# A minibinder against a DUF4296 domain-containing protein

The target is a DUF4296 domain-containing protein from a Flavobacteriales bacterium. Its site is a helical surface that mixes hydrophobic side chains with polar and charged ones, and a 71-residue minibinder meets it with a loop and two helices.

Target sequence: MKIKYIIFFILLISCRQKETNNNTDILSVQKIQKILLEVHLAEANFEMNKSKDKKVAQNILTTQYLSIFKKYETSKSVFDTSIAYYSQRPDILEKIYSNMLNDLNQTKSSAFQK

Starting binder: MSSPSFLFNGPDAEERRRRLMEALLRAAIRFAREKGDPELQRKFEEMAEEFRRNGKPTPSEAFAEFLSFLN

A model of the two together, with the target as the first chain:
């Protein structure tokens, strides 16, 4: 891990075609998409319920975060690093959200047919 | 770990929030356009302009708005 800040930063800017080891600390596009969706759903529920009982809504949100990270076998640190990485690549980030919104639309259709 | 607003915790949280919101709104506008729903497209375009002007709403609030339109 020597010189990790400089080499890590440069590699993130340069190219991903050559064996950049950022993949070990960066969640895949598919995994970040799923985690981000669950985080947004949890936070949307918080926004809709906070006026009724903010303390309860906060406790539920906290529990949901812990469950999400456990479910995907990841951590706050890895997730934060991954989000920072993808947030600097707006074309990829937009694609992540596009897939997410399409999946939600399909899920809503399925829920209505039940 | 910090509990609420997990996405927007840490030293670069404000910039990260802005970038996530911009990406979400661009994706939402494209989604509405591809669905042929001009009312929804206009709503997200207005949300994008408001965000550019004053930084509101948050990504989670925008996401909740998207969910309400799916009903």
């Amino acid at each position: 891990m020597k010189i990790k800040y400089i080499i890590f930063f440069i590699l993130l800017i340069s190219c991903r075609q050559k064996e950049t080891n950022n993949n070990t600390d960066i969640l895949s596009v598919q995994k970040i998409q799923k985690i981000l969706l669950e985080v947004h759903l949890a936070e949307a529920n918080f926004e809709m319920n906070k006026s009724k009982d903010k303390k309860v809504a906060q406790n539920i949100l906290t529990t949901q975060y812990l469950s999400i990270f456990k479910k995907y076998e990841t951590s706050k640190s890895v997730f934060d690093t991954s989000i920072a990485y993808y947030s600097q690549r707006p074309d990829i980030l937009e694609k992540i959200y596009s897939n997410m919104l399409n999946d939600l639309n399909q899920t809503k259709s399925s829920a209505f047919q039940k | 770990m910090s509990s609420p607003s997990f996405l927007f915790n840490g030293p670069d949280a404000e910039e990260r929030r802005r970038r996530l919101m911009e990406a979400l709104l661009r994706a939402a506008i494209r989604f509405a356009r591809e669905k042929g729903d001009p009312e929804l497209q206009r709503k997200f375009e207005e949300m994008a302009e408001e965000f550019r002007r004053n930084g509101k709403p948050t990504p989670s609030e925008a996401f909740a708005e998207f969910l309400s339109f799916l009903n």

Binding has not been measured here, and every structure and outcome is a computed prediction. All substitutions are in the binder. Each design is made from, and compared with, the best one so far, called the baseline.

## Helix 1 and its partner, helix 3

The A27N/K35L design is predicted to bind far worse. Binder Ala27 rests against target Tyr97 and Ser98. Asparagine stays there and adds a hydrogen bond to target Glu94, but Glu94 loses its salt bridge with binder Arg30, perhaps a poor trade. Position 35, marginal as lysine, makes no lasting contact as leucine, though its share of the loss is unknown.

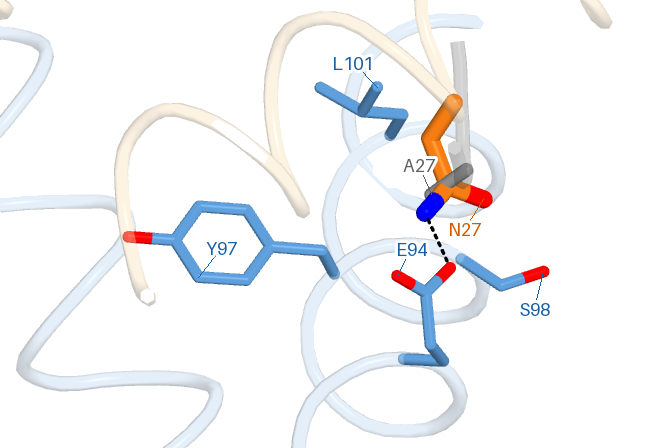
A27N beside target Glu94, Tyr97 and Ser98, with the old side chain in gray, the new one in orange and target residues in blue. These views use one predicted model apiece and draw its polar contacts as dashes; the text follows the consensus of the predictions, so the two can differ.

With R19K/L67K, predicted binding is about the same, so the starting design remains the baseline. In helix 1, Lys19 still touches target Ser87 but lacks arginine's hydrogen bond to its backbone. In helix 3, Lys67 keeps target Leu41 and gives up Leu104. Lysine's long aliphatic stem may partly stand in for leucine.

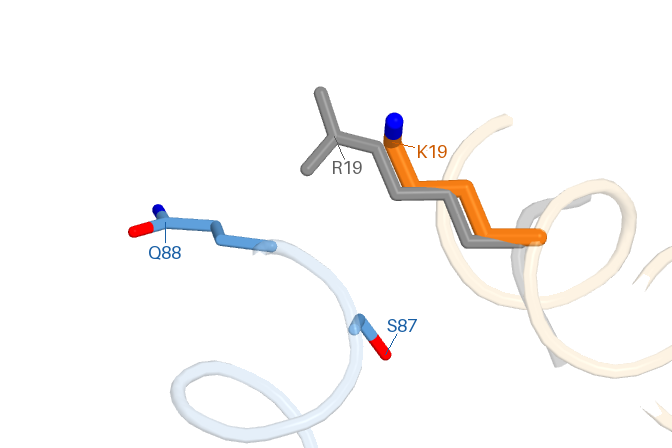
R19K near target Ser87 and Gln88.

L20E is predicted to bind worse. Binder Leu20 lies against target Leu93 and Tyr97, whereas glutamate leaves Leu93 and touches Ile83 and Tyr97. A carboxylate in these greasy surroundings probably sheds water without finding a compensating partner.

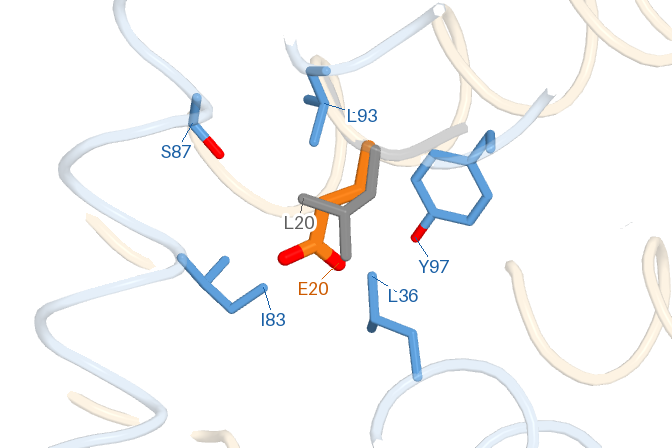
L20E among target Ile83, Leu93 and Tyr97.

A27S/L67V also gives a design predicted to bind worse. Binder Ser27 keeps alanine's contacts and hydrogen-bonds to the backbone of target Glu94, while the shorter Val67 only grazes target Leu41 and Leu104. Both replacements favor a helix less than the originals, and either could be responsible.

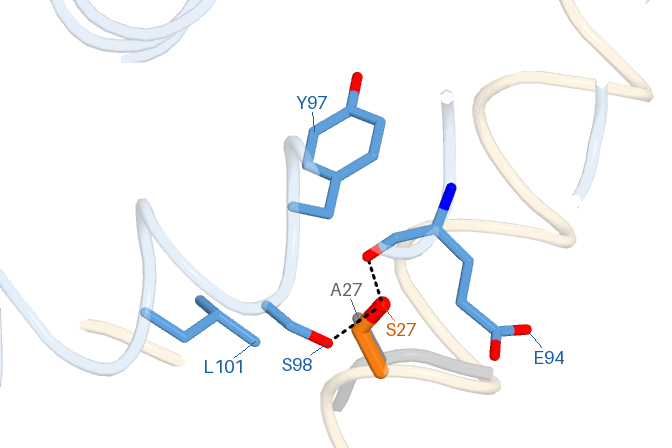
A27S beside target Glu94, Tyr97 and Ser98.

## The loop and the start of helix 1

F6I leaves predicted binding essentially unchanged. Like the phenylalanine it replaces in the binder's loop, isoleucine touches target Tyr65, Phe69 and Lys76 and makes a backbone hydrogen bond to Tyr65. It adds another to Glu43, to no evident benefit. The patch seems not to require an aromatic ring.

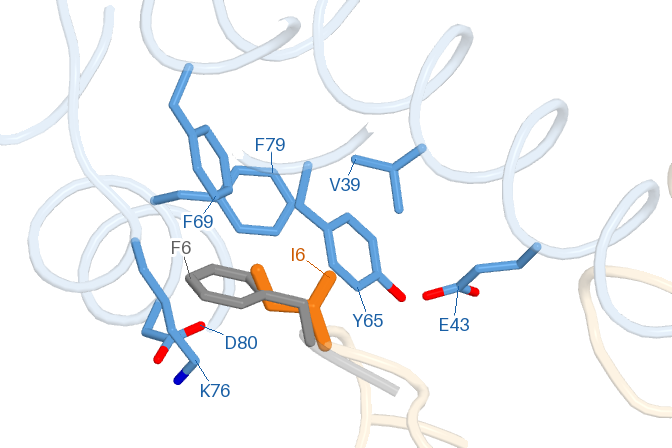
F6I against target Tyr65, Phe69 and Lys76.

The N9F/L20F design is predicted to bind about as well as the baseline. Binder position 9 makes no stable contact as either residue. Phe20 retains target Leu93 and Tyr97 and extends to Leu36, Ile83 and Ser87. The ring evidently fits, but the contacts do not explain why the pair gains nothing.

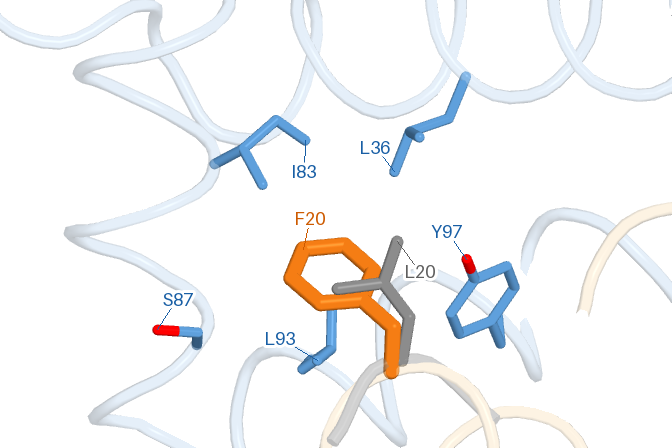
L20F among target Leu36, Ile83, Ser87, Leu93 and Tyr97.

F8L/K35H makes no appreciable difference to the prediction. The loop loses a glancing contact between its Phe8 and target Glu43, and binder His35 merely brushes target Asn102 and Asn105. Both positions are peripheral in this pose, which probably explains the indifference.

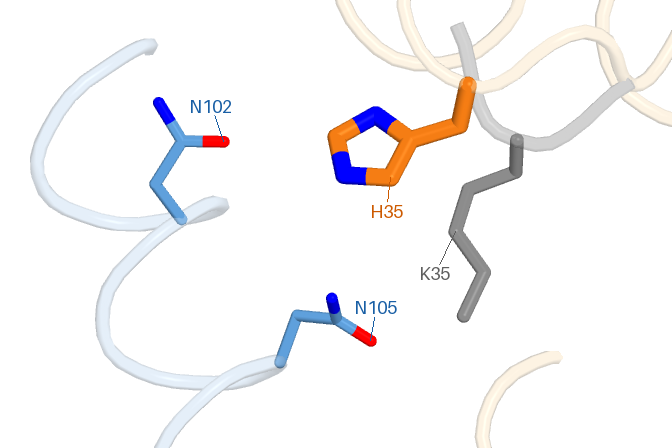
K35H near target Asn102 and Asn105.

R16E is predicted to bind neither better nor worse. This helix 1 side chain moves from target Ile83 to Ala84, and the salt bridge between binder Arg26 and target Glu94 lapses. Since even charge reversal is tolerated, position 16 appears to contribute little electrostatically.

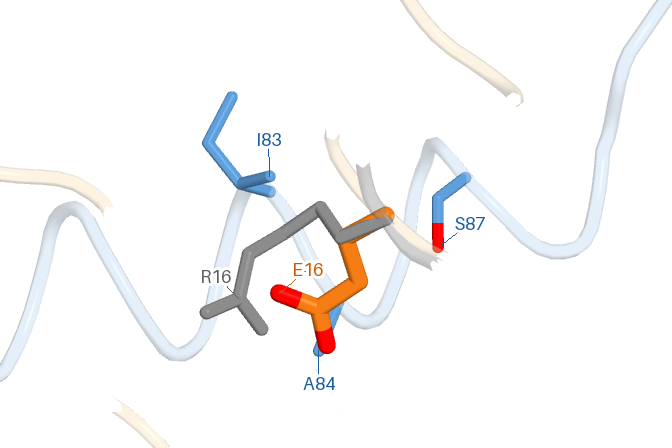
R16E near target Ile83 and Ala84.

## Where helix 3 and the loop meet the target

F63L is predicted to bind better and becomes the baseline. Binder Phe63 touches target Leu37, His40, Leu41, Met100 and Leu104, while leucine keeps only His40 and Met100. Meanwhile, binder Ser60 gains contact with target His40, and binder Leu7 with target Glu43. A smaller hydrophobe may let helix 3 and the loop settle more comfortably, even though it touches less itself.

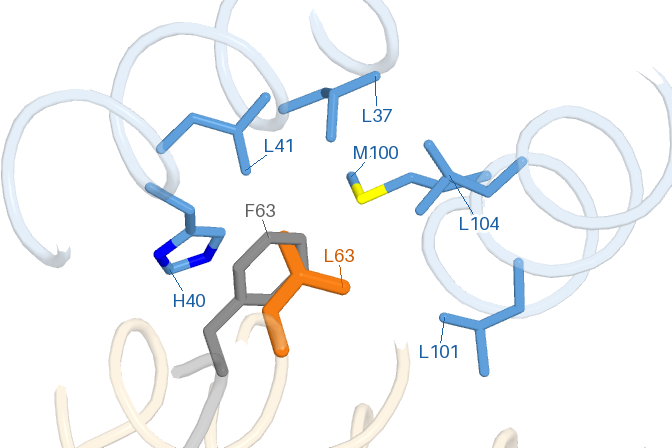
F63L among target Leu37, His40, Leu41, Met100 and Leu104.

On this baseline, R16N has no clear effect on predicted binding. Binder Asn16 leaves target Ile83 and only skims Ala84 and Ser87. The loop trades its backbone hydrogen bonds to target Glu43 for hydrophobic contacts with Tyr65, Phe69 and Phe79, suggesting it has comparable ways to lie.

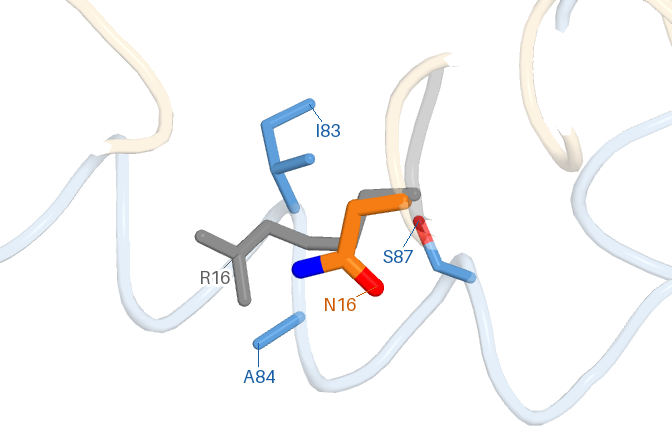
R16N near target Ile83, Ala84 and Ser87.

The L24Y/S60I design is predicted to bind worse. In helix 1, Tyr24 touches target Tyr97 and Leu101, as leucine does. In helix 3, Ile60 stays against target Glu43 and Ala44 but cannot make serine's hydrogen bond to His40, and the loop's backbone bonds to Glu43 also go. Losing the small polar residue is a plausible cause, although the tyrosine hydroxyl may cost something too.

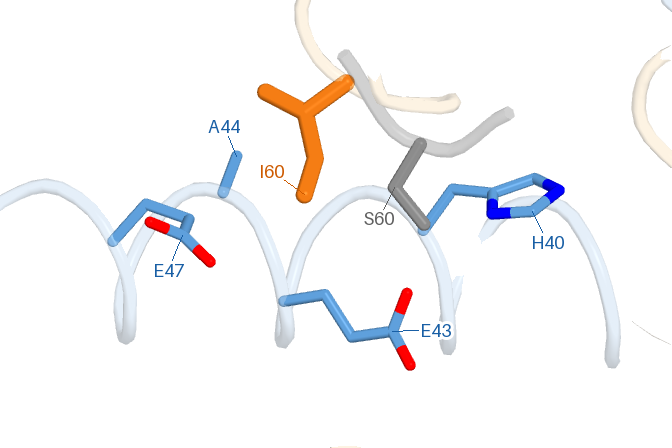
S60I beside target His40, Glu43 and Ala44.

For L7M/L24F the prediction is better binding, and both substitutions are carried forward. In the loop, flexible Met7 keeps target Val39 and Phe79 and reaches Leu36, while the backbone bonds to Glu43 are lost. Binder Phe24 offers target Tyr97 and Leu101 a broader nonpolar face than leucine. Improved hydrophobic fit is a reasonable reading, but neither substitution is tested alone.

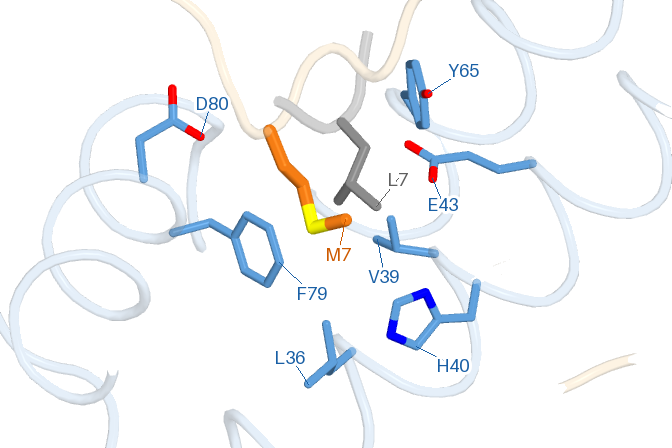
L7M among target Leu36, Val39, Glu43 and Phe79.

## Along the face of helix 1

R16K is predicted to bind much like the new baseline. Binder Lys16 leans on target Ala84 just as arginine now does, preserving both the charge and the contact.

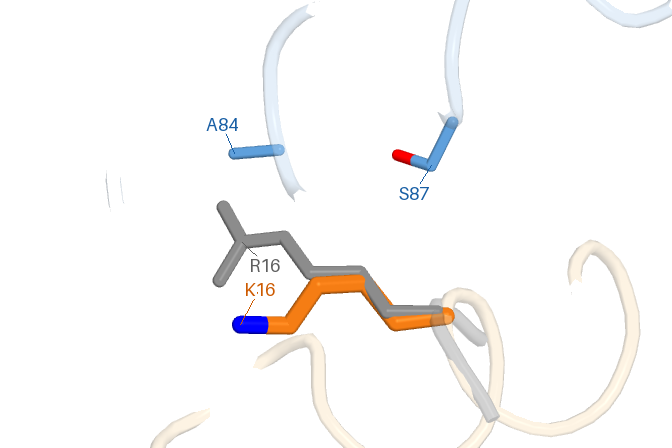
R16K near target Ala84 and Ser87.

R19S/A27Y is predicted to bind worse. Binder Ser19 loses the hydrogen bond to the backbone of target Ser87, a loss tolerated earlier with lysine. Binder Tyr27 leaves target Tyr97, keeps Ser98, reaches Leu101 and hydrogen-bonds to Asn102. Binder Leu63 then loses target Met100, and binder Phe66 and Leu70 lose target Leu104. The bulky ring may be displacing helix 3, though serine's part is not separated.

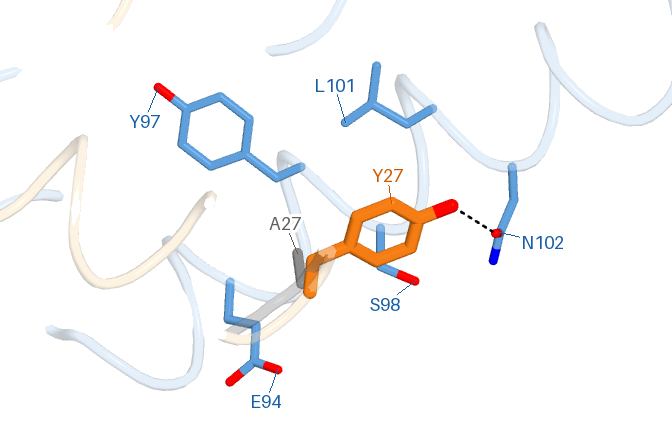
A27Y beside target Tyr97, Ser98, Leu101 and Asn102.

With F31T/F66I, the design is predicted to bind far worse. Binder Phe31 lies against target Asn105, which threonine scarcely reaches. Binder Phe66 covers target Leu101 and Leu104, whereas isoleucine makes no lasting contact. Binder Leu70 also comes away from target Leu104 and Asn105. Removing both rings probably hollows out this end of the interface.

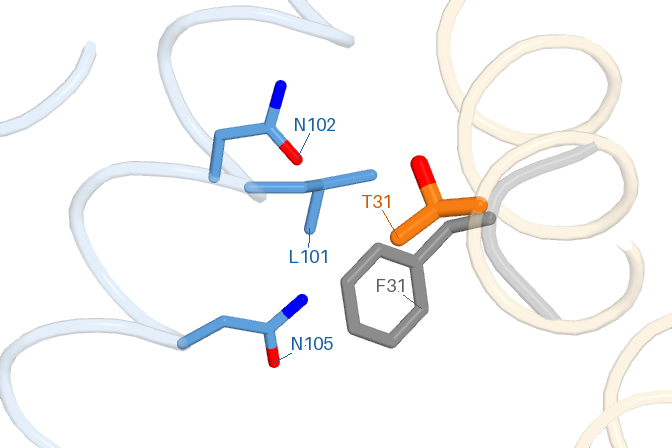
F31T near target Leu101, Asn102 and Asn105.

S3R/R19M leaves the prediction about where it was. Position 3 in the binder's loop stays clear of the target. Binder Met19 touches target Ser87 without hydrogen-bonding to it, again suggesting that arginine's bond is dispensable.

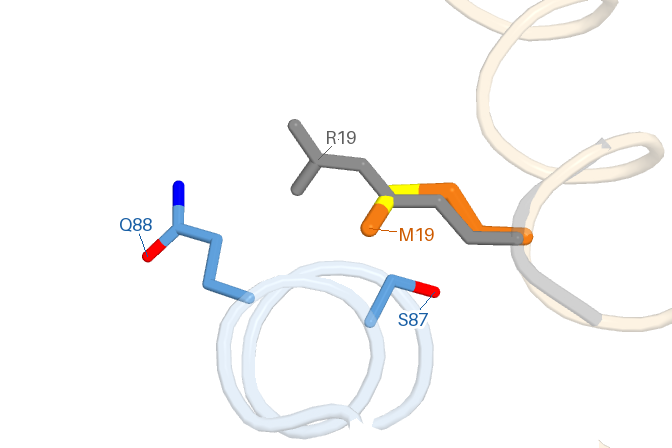
R19M near target Ser87 and Gln88.

R16K/L20F is predicted to bind better and takes over as the baseline. Binder Lys16 touches target Ser87 as well as Ala84. Binder Leu20, by now touching only target Tyr97, gives way to a ring that also spans Leu36, Ile83, Ser87 and Leu93. Binder Asn9 gains a hydrogen bond to target Asp80, and binder Arg26 regains its salt bridge with target Glu94. R16K alone was neutral, which points to Phe20 or the combination. L20F's earlier neutral result came on another baseline, alongside N9F, which would preclude that Asn9 side-chain bond.

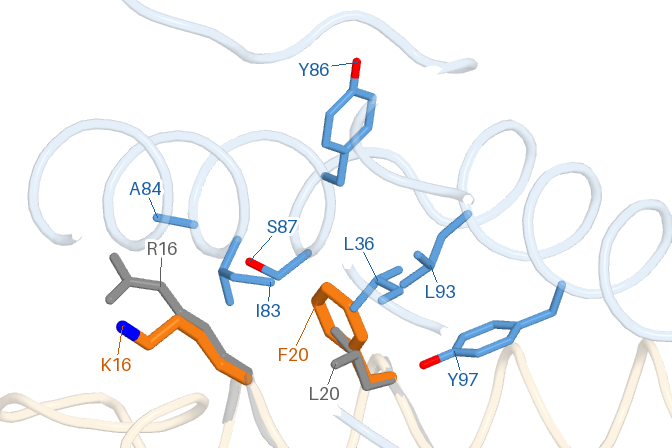
L20F and R16K against target Leu36, Ile83, Ala84, Ser87, Leu93 and Tyr97.

## The start of helix 3

The L63P/A64K design is predicted to bind worse. Binder Pro63 loses leucine's contacts with target His40 and Met100, and Lys64 loses alanine's light touch on target Ala44. The pose shifts, bringing binder Ser68 against target His40. Proline lacks a backbone amide hydrogen and may distort the helix, although lysine could contribute.

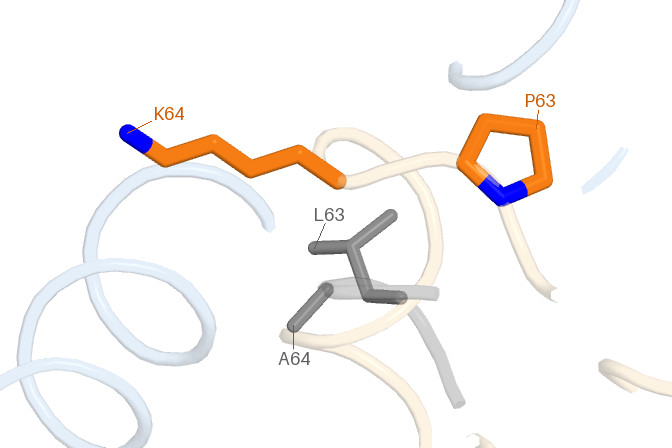
L63P/A64K, with the old binder laid onto the new pose and no target residue close enough to be drawn.

S3F/S60M is predicted to bind worse too, so the baseline stands. The loop's Phe3 only grazes target Gln58. Binder Met60 touches target Ala44 but forfeits serine's hydrogen bonds to His40 and Glu43. As with isoleucine, a larger nonpolar side chain seems ill suited to this polar spot.

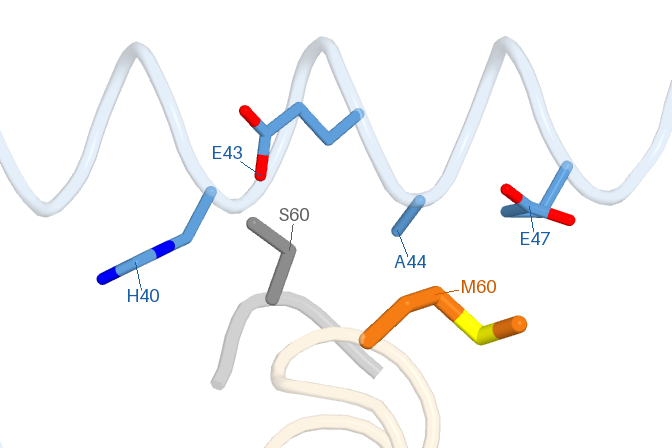
S60M near target His40, Glu43 and Ala44.

## What this surface asks of a binder

The best design carries L7M/R16K/L20F/L24F/F63L. It is predicted to bind far better than the starting design, and its interface is modelled with confidence.

Final binder: MSSPSFMFNGPDAEEKRRRFMEAFLRAAIRFAREKGDPELQRKFEEMAEEFRRNGKPTPSEALAEFLSFLN

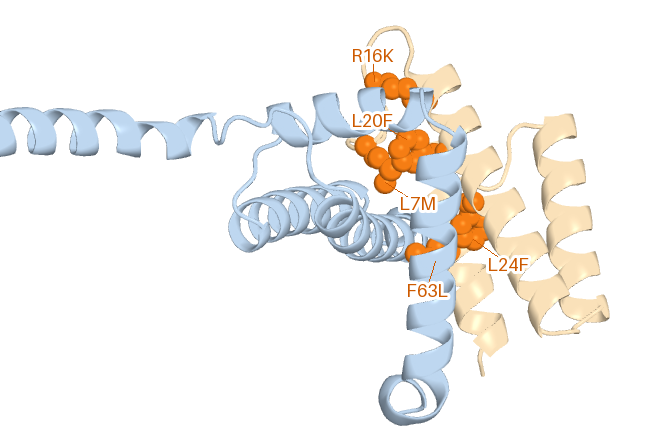
The final complex, with the target in pale blue, the binder in pale orange and side chains that differ from the start as orange spheres.

The predictions favor a well-fitted hydrophobic face. On helix 1, that means phenylalanine at 20, between target Leu36, Ile83, Leu93 and Tyr97, and at 24, against Tyr97 and Leu101. Binder Phe31 and Phe66 are worth keeping together near target Leu101, Leu104 and Asn105, and Met7 suits target Leu36, Val39 and Phe79. At binder position 63, leucine is preferred to phenylalanine.

Around that face, the models favor keeping binder Ala27 small and Ser60 small and polar, able to hydrogen-bond to target His40 and Glu43, though the evidence for both comes from paired substitutions. Binder Arg26 and Arg30 complement target Glu94, while binder positions 6, 16 and 19 tolerate some variety.

The predictions argue against an acid at binder position 20 and, less directly, against polar or bulky residues at 27, larger hydrophobes at 60, proline at 63, and removing both rings at 31 and 66. Extra contacts alone do not ensure better predicted binding, so each substitution is best judged by how the whole interface responds.